# Nanobody replacements against Micromonospora HflX

The target was the 50S ribosomal subunit-associated GTPase HflX from Micromonospora.

Target sequence: MLAGVDVALVGLFSAKDKEFGRKLDLLAASVEARGGHVVSRHVQRRGVSSGGVDKMATPFSRRTLLSPGKAREVADACRACGVGVAIFANPLTDHQRAVLNDMFGCLVISGEDLR

Starting nanobody, numbered sequentially along the chain: QVQLQESGGGLVQPGGSLRLSCAASGFTFSDALMRWYRQAPGEEREFVAFISPSGRSTNYADSVKGRFTISRDNGKNTLYLQMNSLKPEDTAVYFCVALNLKILASWGQGTQVTVSS

Predicted complex (target, then binder):
Amino acid sequence: MLAGVDVALVGLFSAKDKEFGRKLDLLAASVEARGGHVVSRHVQRRGVSSGGVDKMATPFSRRTLLSPGKAREVADACRACGVGVAIFANPLTDHQRAVLNDMFGCLVISGEDLR
Amino acid sequence: QVQLQESGGGLVQPGGSLRLSCAASGFTFSDALMRWYRQAPGEEREFVAFISPSGRSTNYADSVKGRFTISRDNGKNTLYLQMNSLKPEDTAVYFCVALNLKILASWGQGTQVTVSS
Repeated sequence: MLAGVDVALVGLFSAKDKEFGRKLDLLAASVEARGGHVVSRHVQRRGVSSGGVDKMATPFSRRTLLSPGKAREVADACRACGVGVAIFANPLTDHQRAVLNDMFGCLVISGEDLR
Repeated sequence: QVQLQESGGGLVQPGGSLRLSCAASGFTFSDALMRWYRQAPGEEREFVAFISPSGRSTNYADSVKGRFTISRDNGKNTLYLQMNSLKPEDTAVYFCVALNLKILASWGQGTQVTVSS
């Protein structure tokens, strides 16, 4: 249950992913169905190697998924908006969750954790 | 069963102090991120303070910085909020909230704090 909790959505997407907005819309609907309120969306895009058609983005960081600058930007926004839960469209390792929990000052989960 | 029970609220004069407690059970307290929120009548609830599971990291709303201190005692499964230099605008119901991967979010019942002359 996410009742009464303000939520930030976060995603790292390939620059060739034309459906990232739709993916975030579906995640937002899942949050609202659980009583949460989406208050911000944070997107980082990453270019793919030449000749690649893969829509999955390579992580900028194994610790946070995001570039250090972007991770800090999201953390600052989460604190400013009083975000209780940040939900990544991407899967996260346990290590990434722990690092991001501390950095963002809120619970950090993936879309799979909503199940 | 997750349970969060706030206590320590009451009526206090401006400039006074109160210490709120939140007793927790039914989950591993030392694994949870803990927060205080407040809600005044007719207003949306407002974030007040956050503390990490270990107690090493804290953050505060600008409106309470320097006056409120969040702390936790993981040995007693208890969260605290020390409120000093209280103002009439601090009047609200104060809620503790536990956040972890397993339960996501769980809210206490709230305790009333009233600051008036």

All structures and outcomes here came from computation, so they are plausible predictions that no measurement has verified.

## Candidate 1: Arg35Asn/Asn59His

With Arg35Asn/Asn59His, predicted affinity fell far below that of the starting baseline. The binder's Arg35, in CDR1, had hydrogen-bonded to the backbone of target Gly82, Val83 and Gly105, while its Asn59, in CDR2, had rested against target Arg79. The variant had no reliable binding pose. Asparagine may have been too short to replace arginine's bonds, but either replacement could have been responsible.

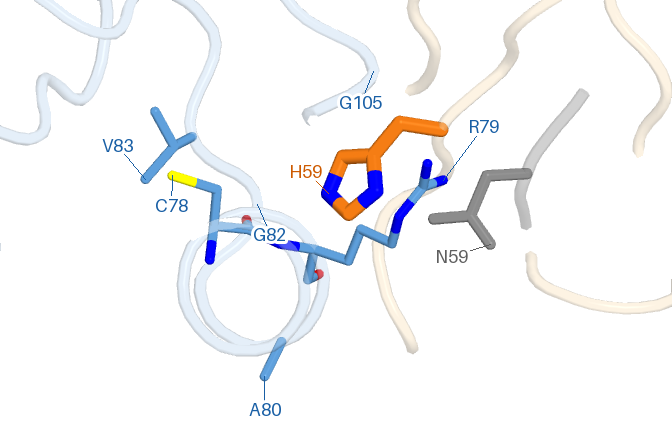
Asn59His near target Arg79, Gly82 and Val83, with the old side chain gray, the new one orange and target residues blue. Throughout, dashed lines are the polar contacts of just the one model drawn; the text follows the consensus of the predictions, so the two can differ.

## Candidate 2: Leu33Met/Leu101Lys

With Leu33Met/Leu101Lys, the modelled association seemed to hold. In CDR1, methionine covered target Asn101, Cys106 and Leu107 just as leucine had. In CDR3, lysine kept leucine's contacts with target Arg97, Ile109 and Asp113, though it brought a positive charge close to Arg97. Both flexible chains could apparently stand in for leucine, and the baseline stayed unchanged.

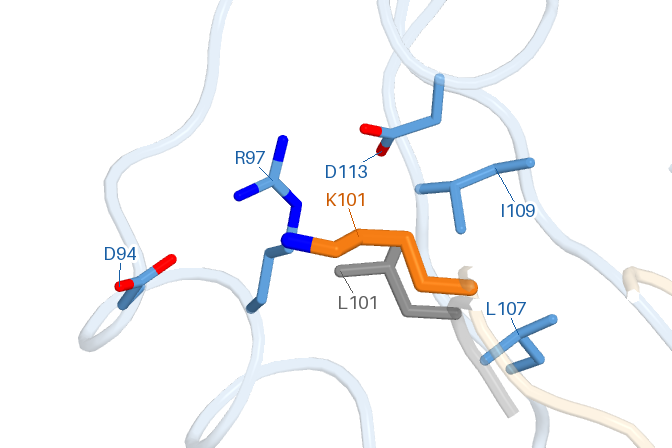
Leu101Lys beside target Arg97, Ile109 and Asp113.

## Candidate 3: Arg35Ile/Asn100Phe

Introducing Arg35Ile/Asn100Phe severely impaired predicted binding, and no dependable pose emerged. Isoleucine's side chain cannot make the backbone hydrogen bonds that Arg35 had supplied. The binder's Asn100, in CDR3, had only grazed target Leu107, so any cost of the bulky phenylalanine was harder to judge.

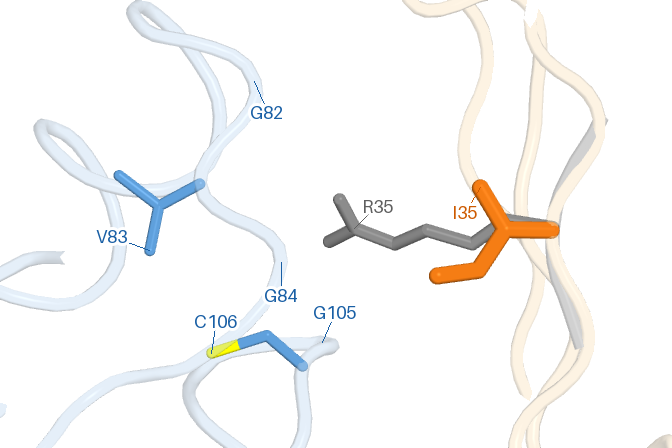
Arg35Ile overlaid on the baseline pose, near target Gly82, Val83 and Gly105.

## Candidate 4: Leu99Tyr

The Leu99Tyr variant was predicted to bind worse than the baseline. Leucine at this CDR3 position had packed against target Gly84 and Leu107. Tyrosine kept those contacts and reached target Val85, but the binder's framework Trp107 lost its packing on target Gly4. The hydroxyl may have suited this nonpolar patch poorly, or nudged the binder out of position.

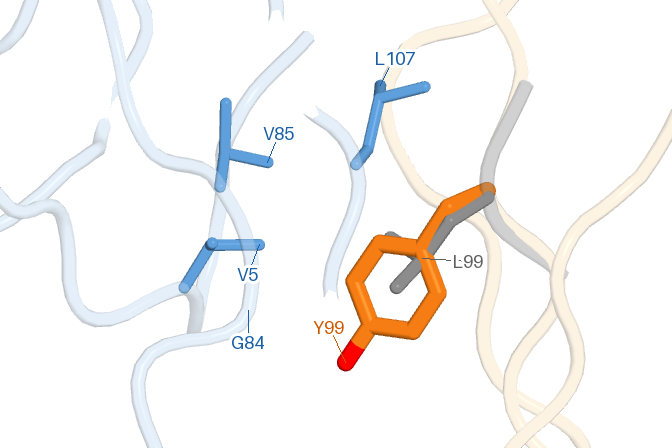
Leu99Tyr among target Val5, Gly84, Val85 and Leu107.

## Candidate 5: Arg35Gln/Leu104Tyr

The interaction made by Arg35Gln/Leu104Tyr lost much of its computed strength. The variant could not be placed reliably on the target. Glutamine can donate hydrogen bonds but lacks arginine's reach and charge, while tyrosine replaced a CDR3 leucine that had lain against target Met1 and Leu2. Their effects could not be separated.

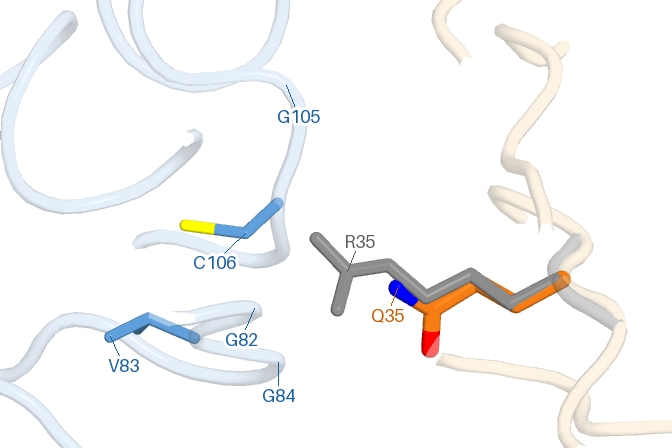
Arg35Gln superimposed on the baseline pose, beside target Gly82, Val83 and Gly105.

## Candidate 6: Ser57Val/Leu99Phe

For Ser57Val/Leu99Phe, predicted affinity improved. In CDR2, valine packed against target Asp102, which serine had hardly reached. In CDR3, phenylalanine retained leucine's contacts with target Gly84 and Leu107 and added Val5 and Val85. A ring without tyrosine's hydroxyl plausibly suited that hydrophobic patch, although neither replacement was tested alone. Both were carried into the new baseline.

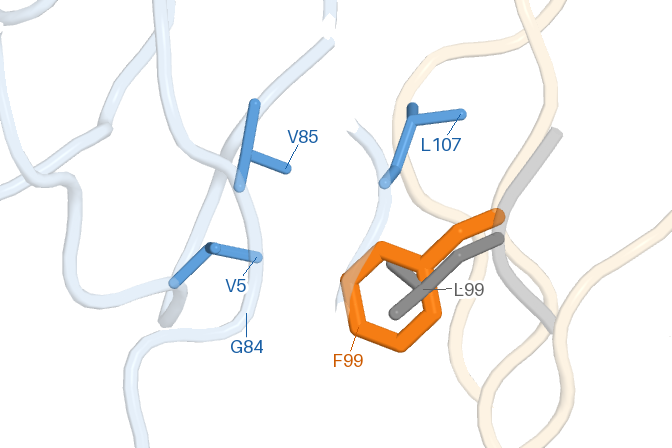
Leu99Phe with target Val5, Gly84, Val85 and Leu107.

## Candidate 7: Arg35Phe/Asn100Gly

With Arg35Phe/Asn100Gly, the modelled association deteriorated sharply and the pose became uncertain. Phenylalanine offered no hydrogen-bond donor to the target backbone that Arg35 had held. Glycine removed only a marginal contact with target Leu107, but may also have loosened CDR3.

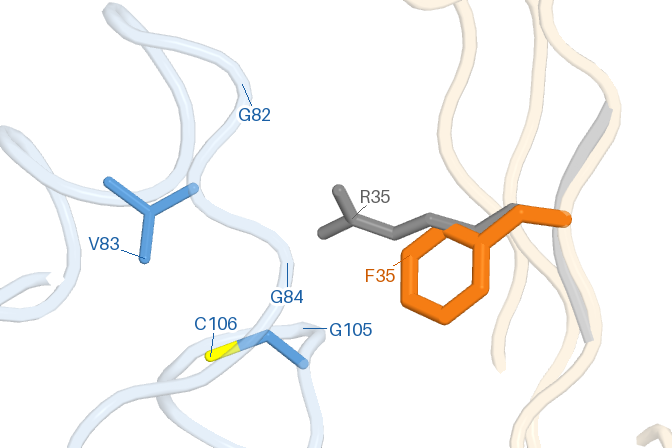
Arg35Phe laid over the baseline pose, near target Gly82, Val83 and Gly105.

## Candidate 8: Arg35His/Ser52Ile

Introducing Arg35His/Ser52Ile greatly weakened predicted binding. Histidine shortened the side chain that had bonded to the target backbone, and isoleucine put a branched hydrocarbon in CDR2 where serine had brushed target Asp102. With no trustworthy pose, this pair alone could not show which change mattered.

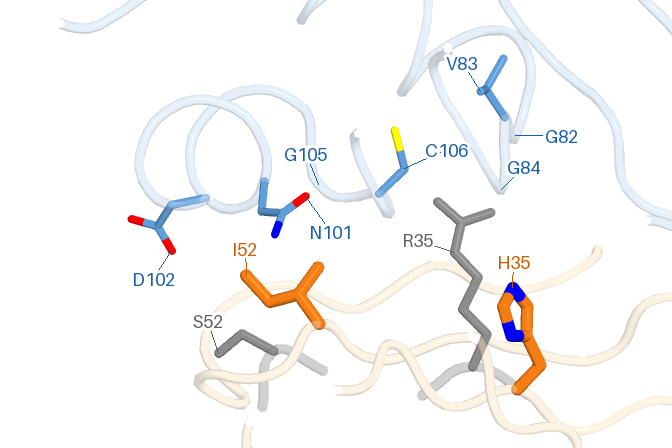
Arg35His/Ser52Ile with target Gly82, Val83, Asp102 and Gly105.

## Candidate 9: Phe99Val/Asn100Pro

The Phe99Val/Asn100Pro variant was expected to bind far worse, and it found no convincing pose. Valine was probably too small to span target Val5, Gly84, Val85 and Leu107 as phenylalanine had. Proline, replacing the lightly engaged asparagine next door, could also have distorted the CDR3 backbone.

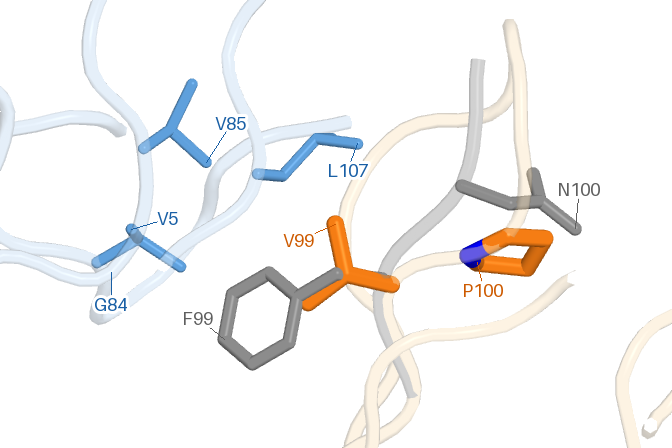
Phe99Val/Asn100Pro overlaid on the baseline pose, by target Val5, Gly84, Val85 and Leu107.

## Candidate 10: Arg35Ser

The Arg35Ser interaction was computed to be far weaker than the baseline's. Serine made no lasting contact with the target, so arginine's bonds to Gly82, Val83 and Gly105 disappeared. The binder's framework Tyr37 picked up a hydrogen bond to the target Gly82 backbone, but that apparently could not compensate. This single replacement showed that position 35 mattered in its own right.

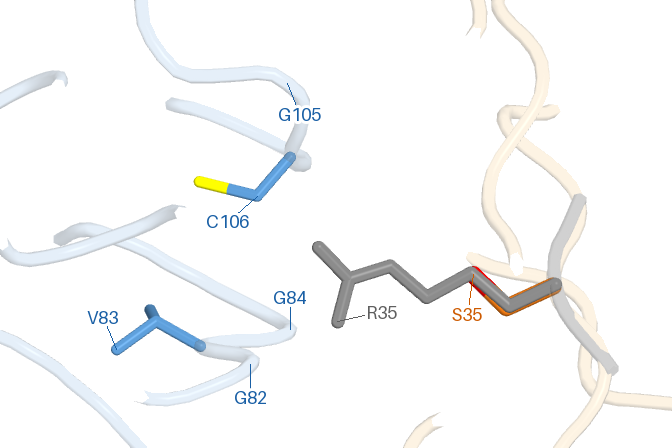
Arg35Ser facing target Gly82, Val83 and Gly105.

## Candidate 11: Phe99Arg

For Phe99Arg, predicted affinity dropped steeply, and no reliable pose remained. Phenylalanine had covered target Val5, Gly84, Val85 and Leu107. None of them offers a countercharge, so burying arginine there would probably have cost its hydration with little in return.

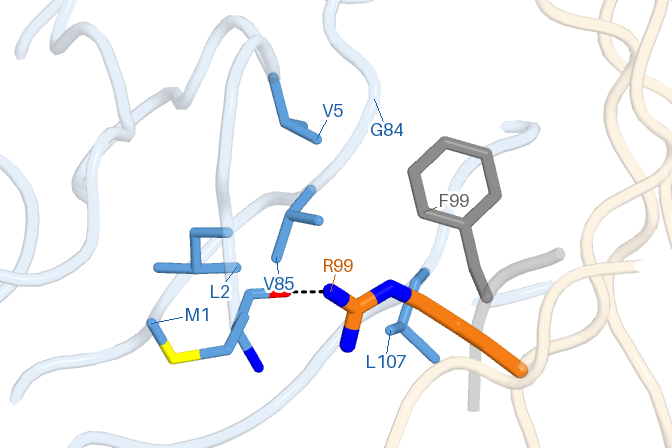
Phe99Arg near target Val5, Gly84, Val85 and Leu107.

## Candidate 12: Leu101Tyr

With Leu101Tyr, the modelled association deteriorated. The binder's leucine had packed on target Arg97, Ile109 and Asp113, whereas tyrosine only skimmed those residues and Leu107. The rigid ring seemed less able to settle there than leucine or the flexible lysine.

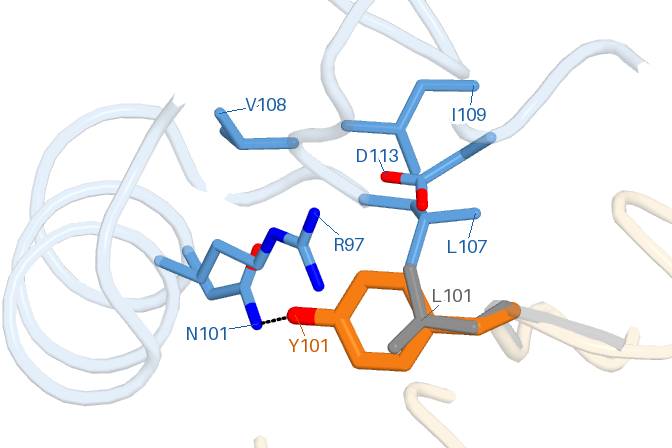
Leu101Tyr beside target Arg97, Leu107, Ile109 and Asp113.

## Candidate 13: Leu101Val

Introducing Leu101Val had little effect on predicted binding. The shorter side chain gave up target Arg97 but still packed against Ile109 and Asp113, suggesting that the Arg97 contact was dispensable. The baseline kept its leucine.

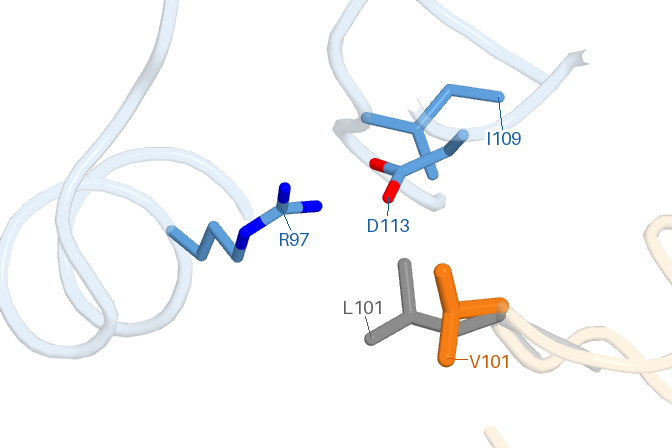
Leu101Val with target Arg97, Ile109 and Asp113.

## Candidate 14: Arg35His

The Arg35His variant was predicted to bind better, and it became the baseline. Histidine gave up arginine's bonds to target Gly82 and Val83, but kept a hydrogen bond to the Gly105 backbone and packed against Cys106. The binder's Tyr37 took over the bond to target Gly82.

Tyr37 had done the same with Arg35Ser, so the difference probably lay in histidine still engaging target Gly105 and Cys106. The result also implicated Ser52Ile, alone or in combination with histidine, in the loss seen with candidate 8.

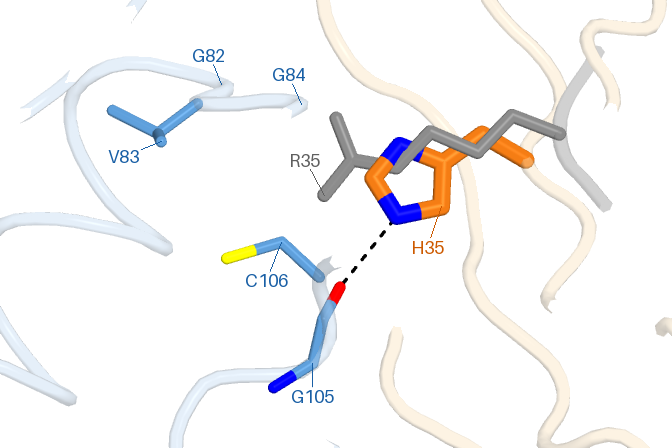
Arg35His beside target Gly82, Val83, Gly105 and Cys106.

## Candidate 15: Leu101His

The Leu101His interaction lost a great deal of computed strength. Leucine's packing on target Arg97, Ile109 and Asp113 gave way to glancing contacts with Leu107 and Ile109. As with tyrosine, a flat, polar ring appeared to fit this position poorly.

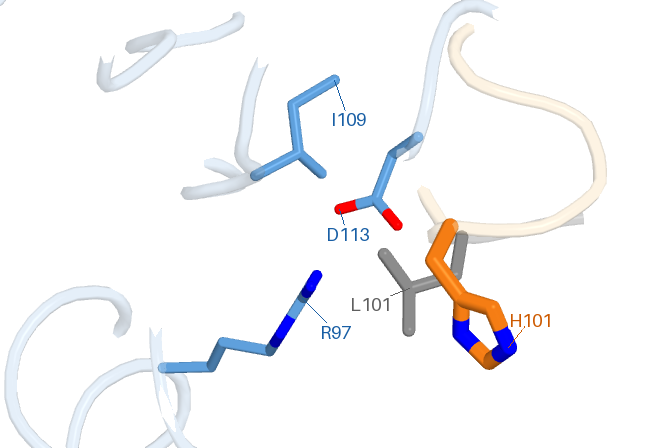
Leu101His near target Arg97, Ile109 and Asp113.

## Candidate 16: Arg56Ser

For Arg56Ser, predicted affinity was maintained. Neither arginine nor serine at this CDR2 position made a persistent contact with the target, which probably explained why losing the charge mattered so little. The replacement was not carried forward.

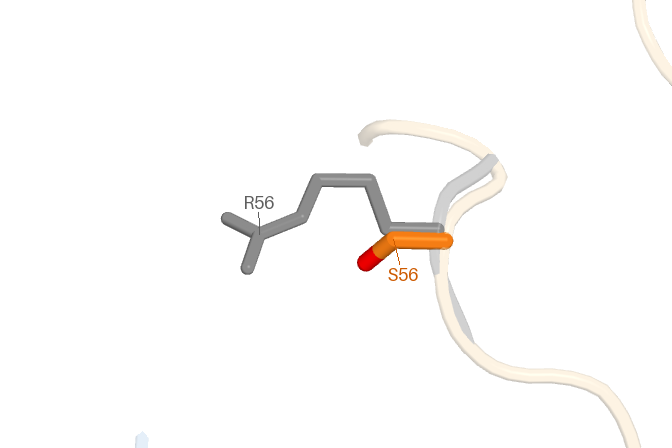
Arg56Ser, with no target residue close enough to be drawn.

## Candidate 17: Phe50Leu/Ile103Val

With Phe50Leu/Ile103Val, the modelled association deteriorated badly, leaving no credible pose. Phe50 in CDR2 had packed on target Gly105, while Ile103 in CDR3 had made only faint contact with target Met1. Glycine leaves its backbone exposed to a flat ring, so losing phenylalanine was the likelier cause, though it was not isolated.

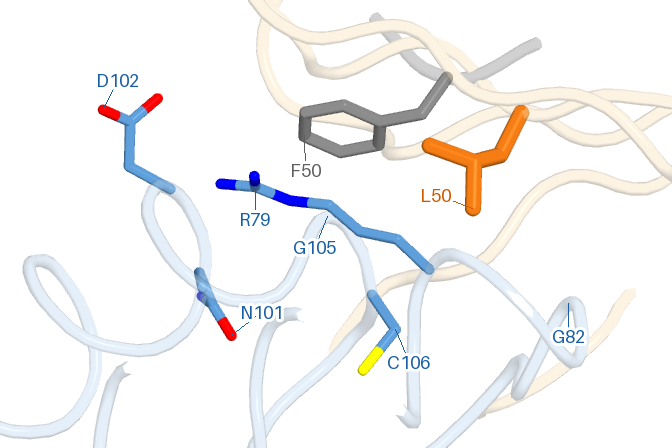
Phe50Leu near target Gly82, Asp102, Gly105 and Cys106.

## Candidate 18: Ser52Asn/Leu101Val

Introducing Ser52Asn/Leu101Val improved predicted binding. Asparagine hydrogen-bonded to target Asp102, which serine had scarcely contacted. Valine kept leucine's packing on target Asp113 but lost Arg97 and Ile109. Since Leu101Val alone had been neutral on an earlier baseline, the new hydrogen bond was the more likely source of the gain. Both replacements entered the baseline.

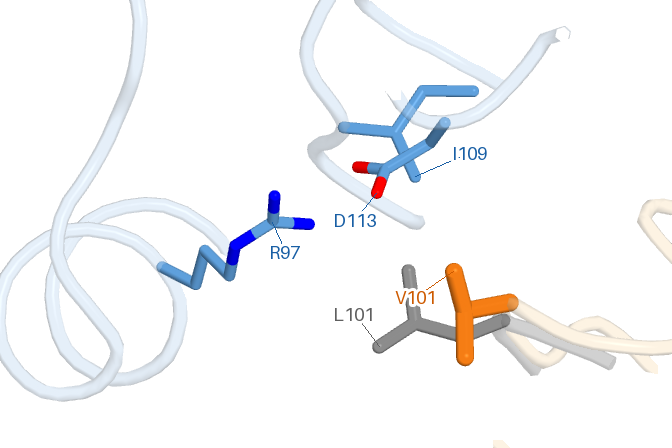
Leu101Val alongside target Arg97, Ile109 and Asp113.

## Candidate 19: Phe50Ile/Phe99Ile

The Phe50Ile/Phe99Ile variant was expected to bind far worse, and its pose could not be established. It removed both the ring on target Gly105 and the ring covering target Val5, Gly84, Val85 and Leu107. Branched isoleucine probably could not reproduce that broad packing, but the loss could not be assigned to either position.

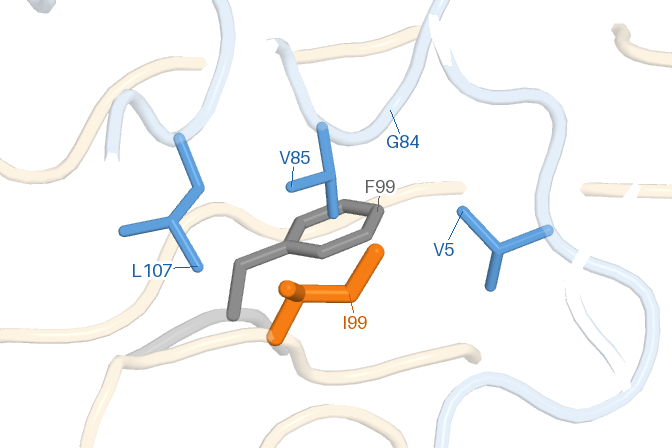
Phe99Ile among target Val5, Gly84, Val85 and Leu107.

## The resulting design

The best design was candidate 18, carrying Arg35His/Ser52Asn/Ser57Val/Leu99Phe/Leu101Val. It was predicted to bind far better than the starting nanobody, with a confidently modelled interface.

Final sequence: QVQLQESGGGLVQPGGSLRLSCAASGFTFSDALMHWYRQAPGEEREFVAFINPSGRVTNYADSVKGRFTISRDNGKNTLYLQMNSLKPEDTAVYFCVAFNVKILASWGQGTQVTVSS

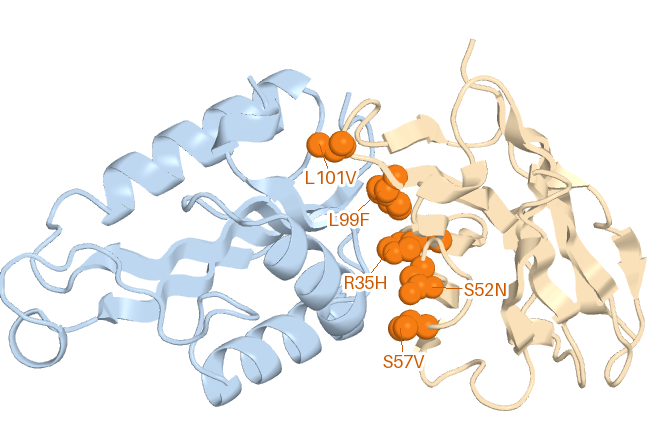
The whole final complex, with the target pale blue, the binder pale orange and side chains that differ from the start as orange spheres.

## What this target wants from a binder

The predictions favored a binder that satisfied the exposed backbone of the target's loops and covered the nonpolar strand surface beside them. Histidine was preferred at binder position 35, bonding to target Gly105 while Tyr37 bonded to target Gly82. Arginine was workable and serine was not. Asparagine, glutamine, isoleucine and phenylalanine also fared badly there, though only in paired replacements.

At binder position 99, the predictions favored phenylalanine over target Val5, Gly84, Val85 and Leu107. Tyrosine and arginine each hurt, and pairs containing valine or isoleucine did poorly. Near target Asp102, the preferred binder residues were a hydrogen-bonding Asn52 and a packing Val57, with isoleucine best avoided at position 52. Binder position 101 accepted leucine, valine or, in a pair, lysine, but disfavored tyrosine and histidine. Position 56 appeared to contribute little.

Retained residues completed the modelled interface. The binder's Phe47 and Phe50 lay on target Gly82 and Gly105, respectively, and both pairs that replaced Phe50 fared badly. Its Leu33 covered target Asn101, Cys106 and Leu107, while its Arg45 bonded to the target Gly4 backbone and formed a salt bridge with Asp6. Binder Leu104, Ala105 and Trp107 held the target's N-terminus, from Met1 to Gly4, through packing and backbone hydrogen bonds. These contacts were not tested individually, but the predictions favored designs that kept them.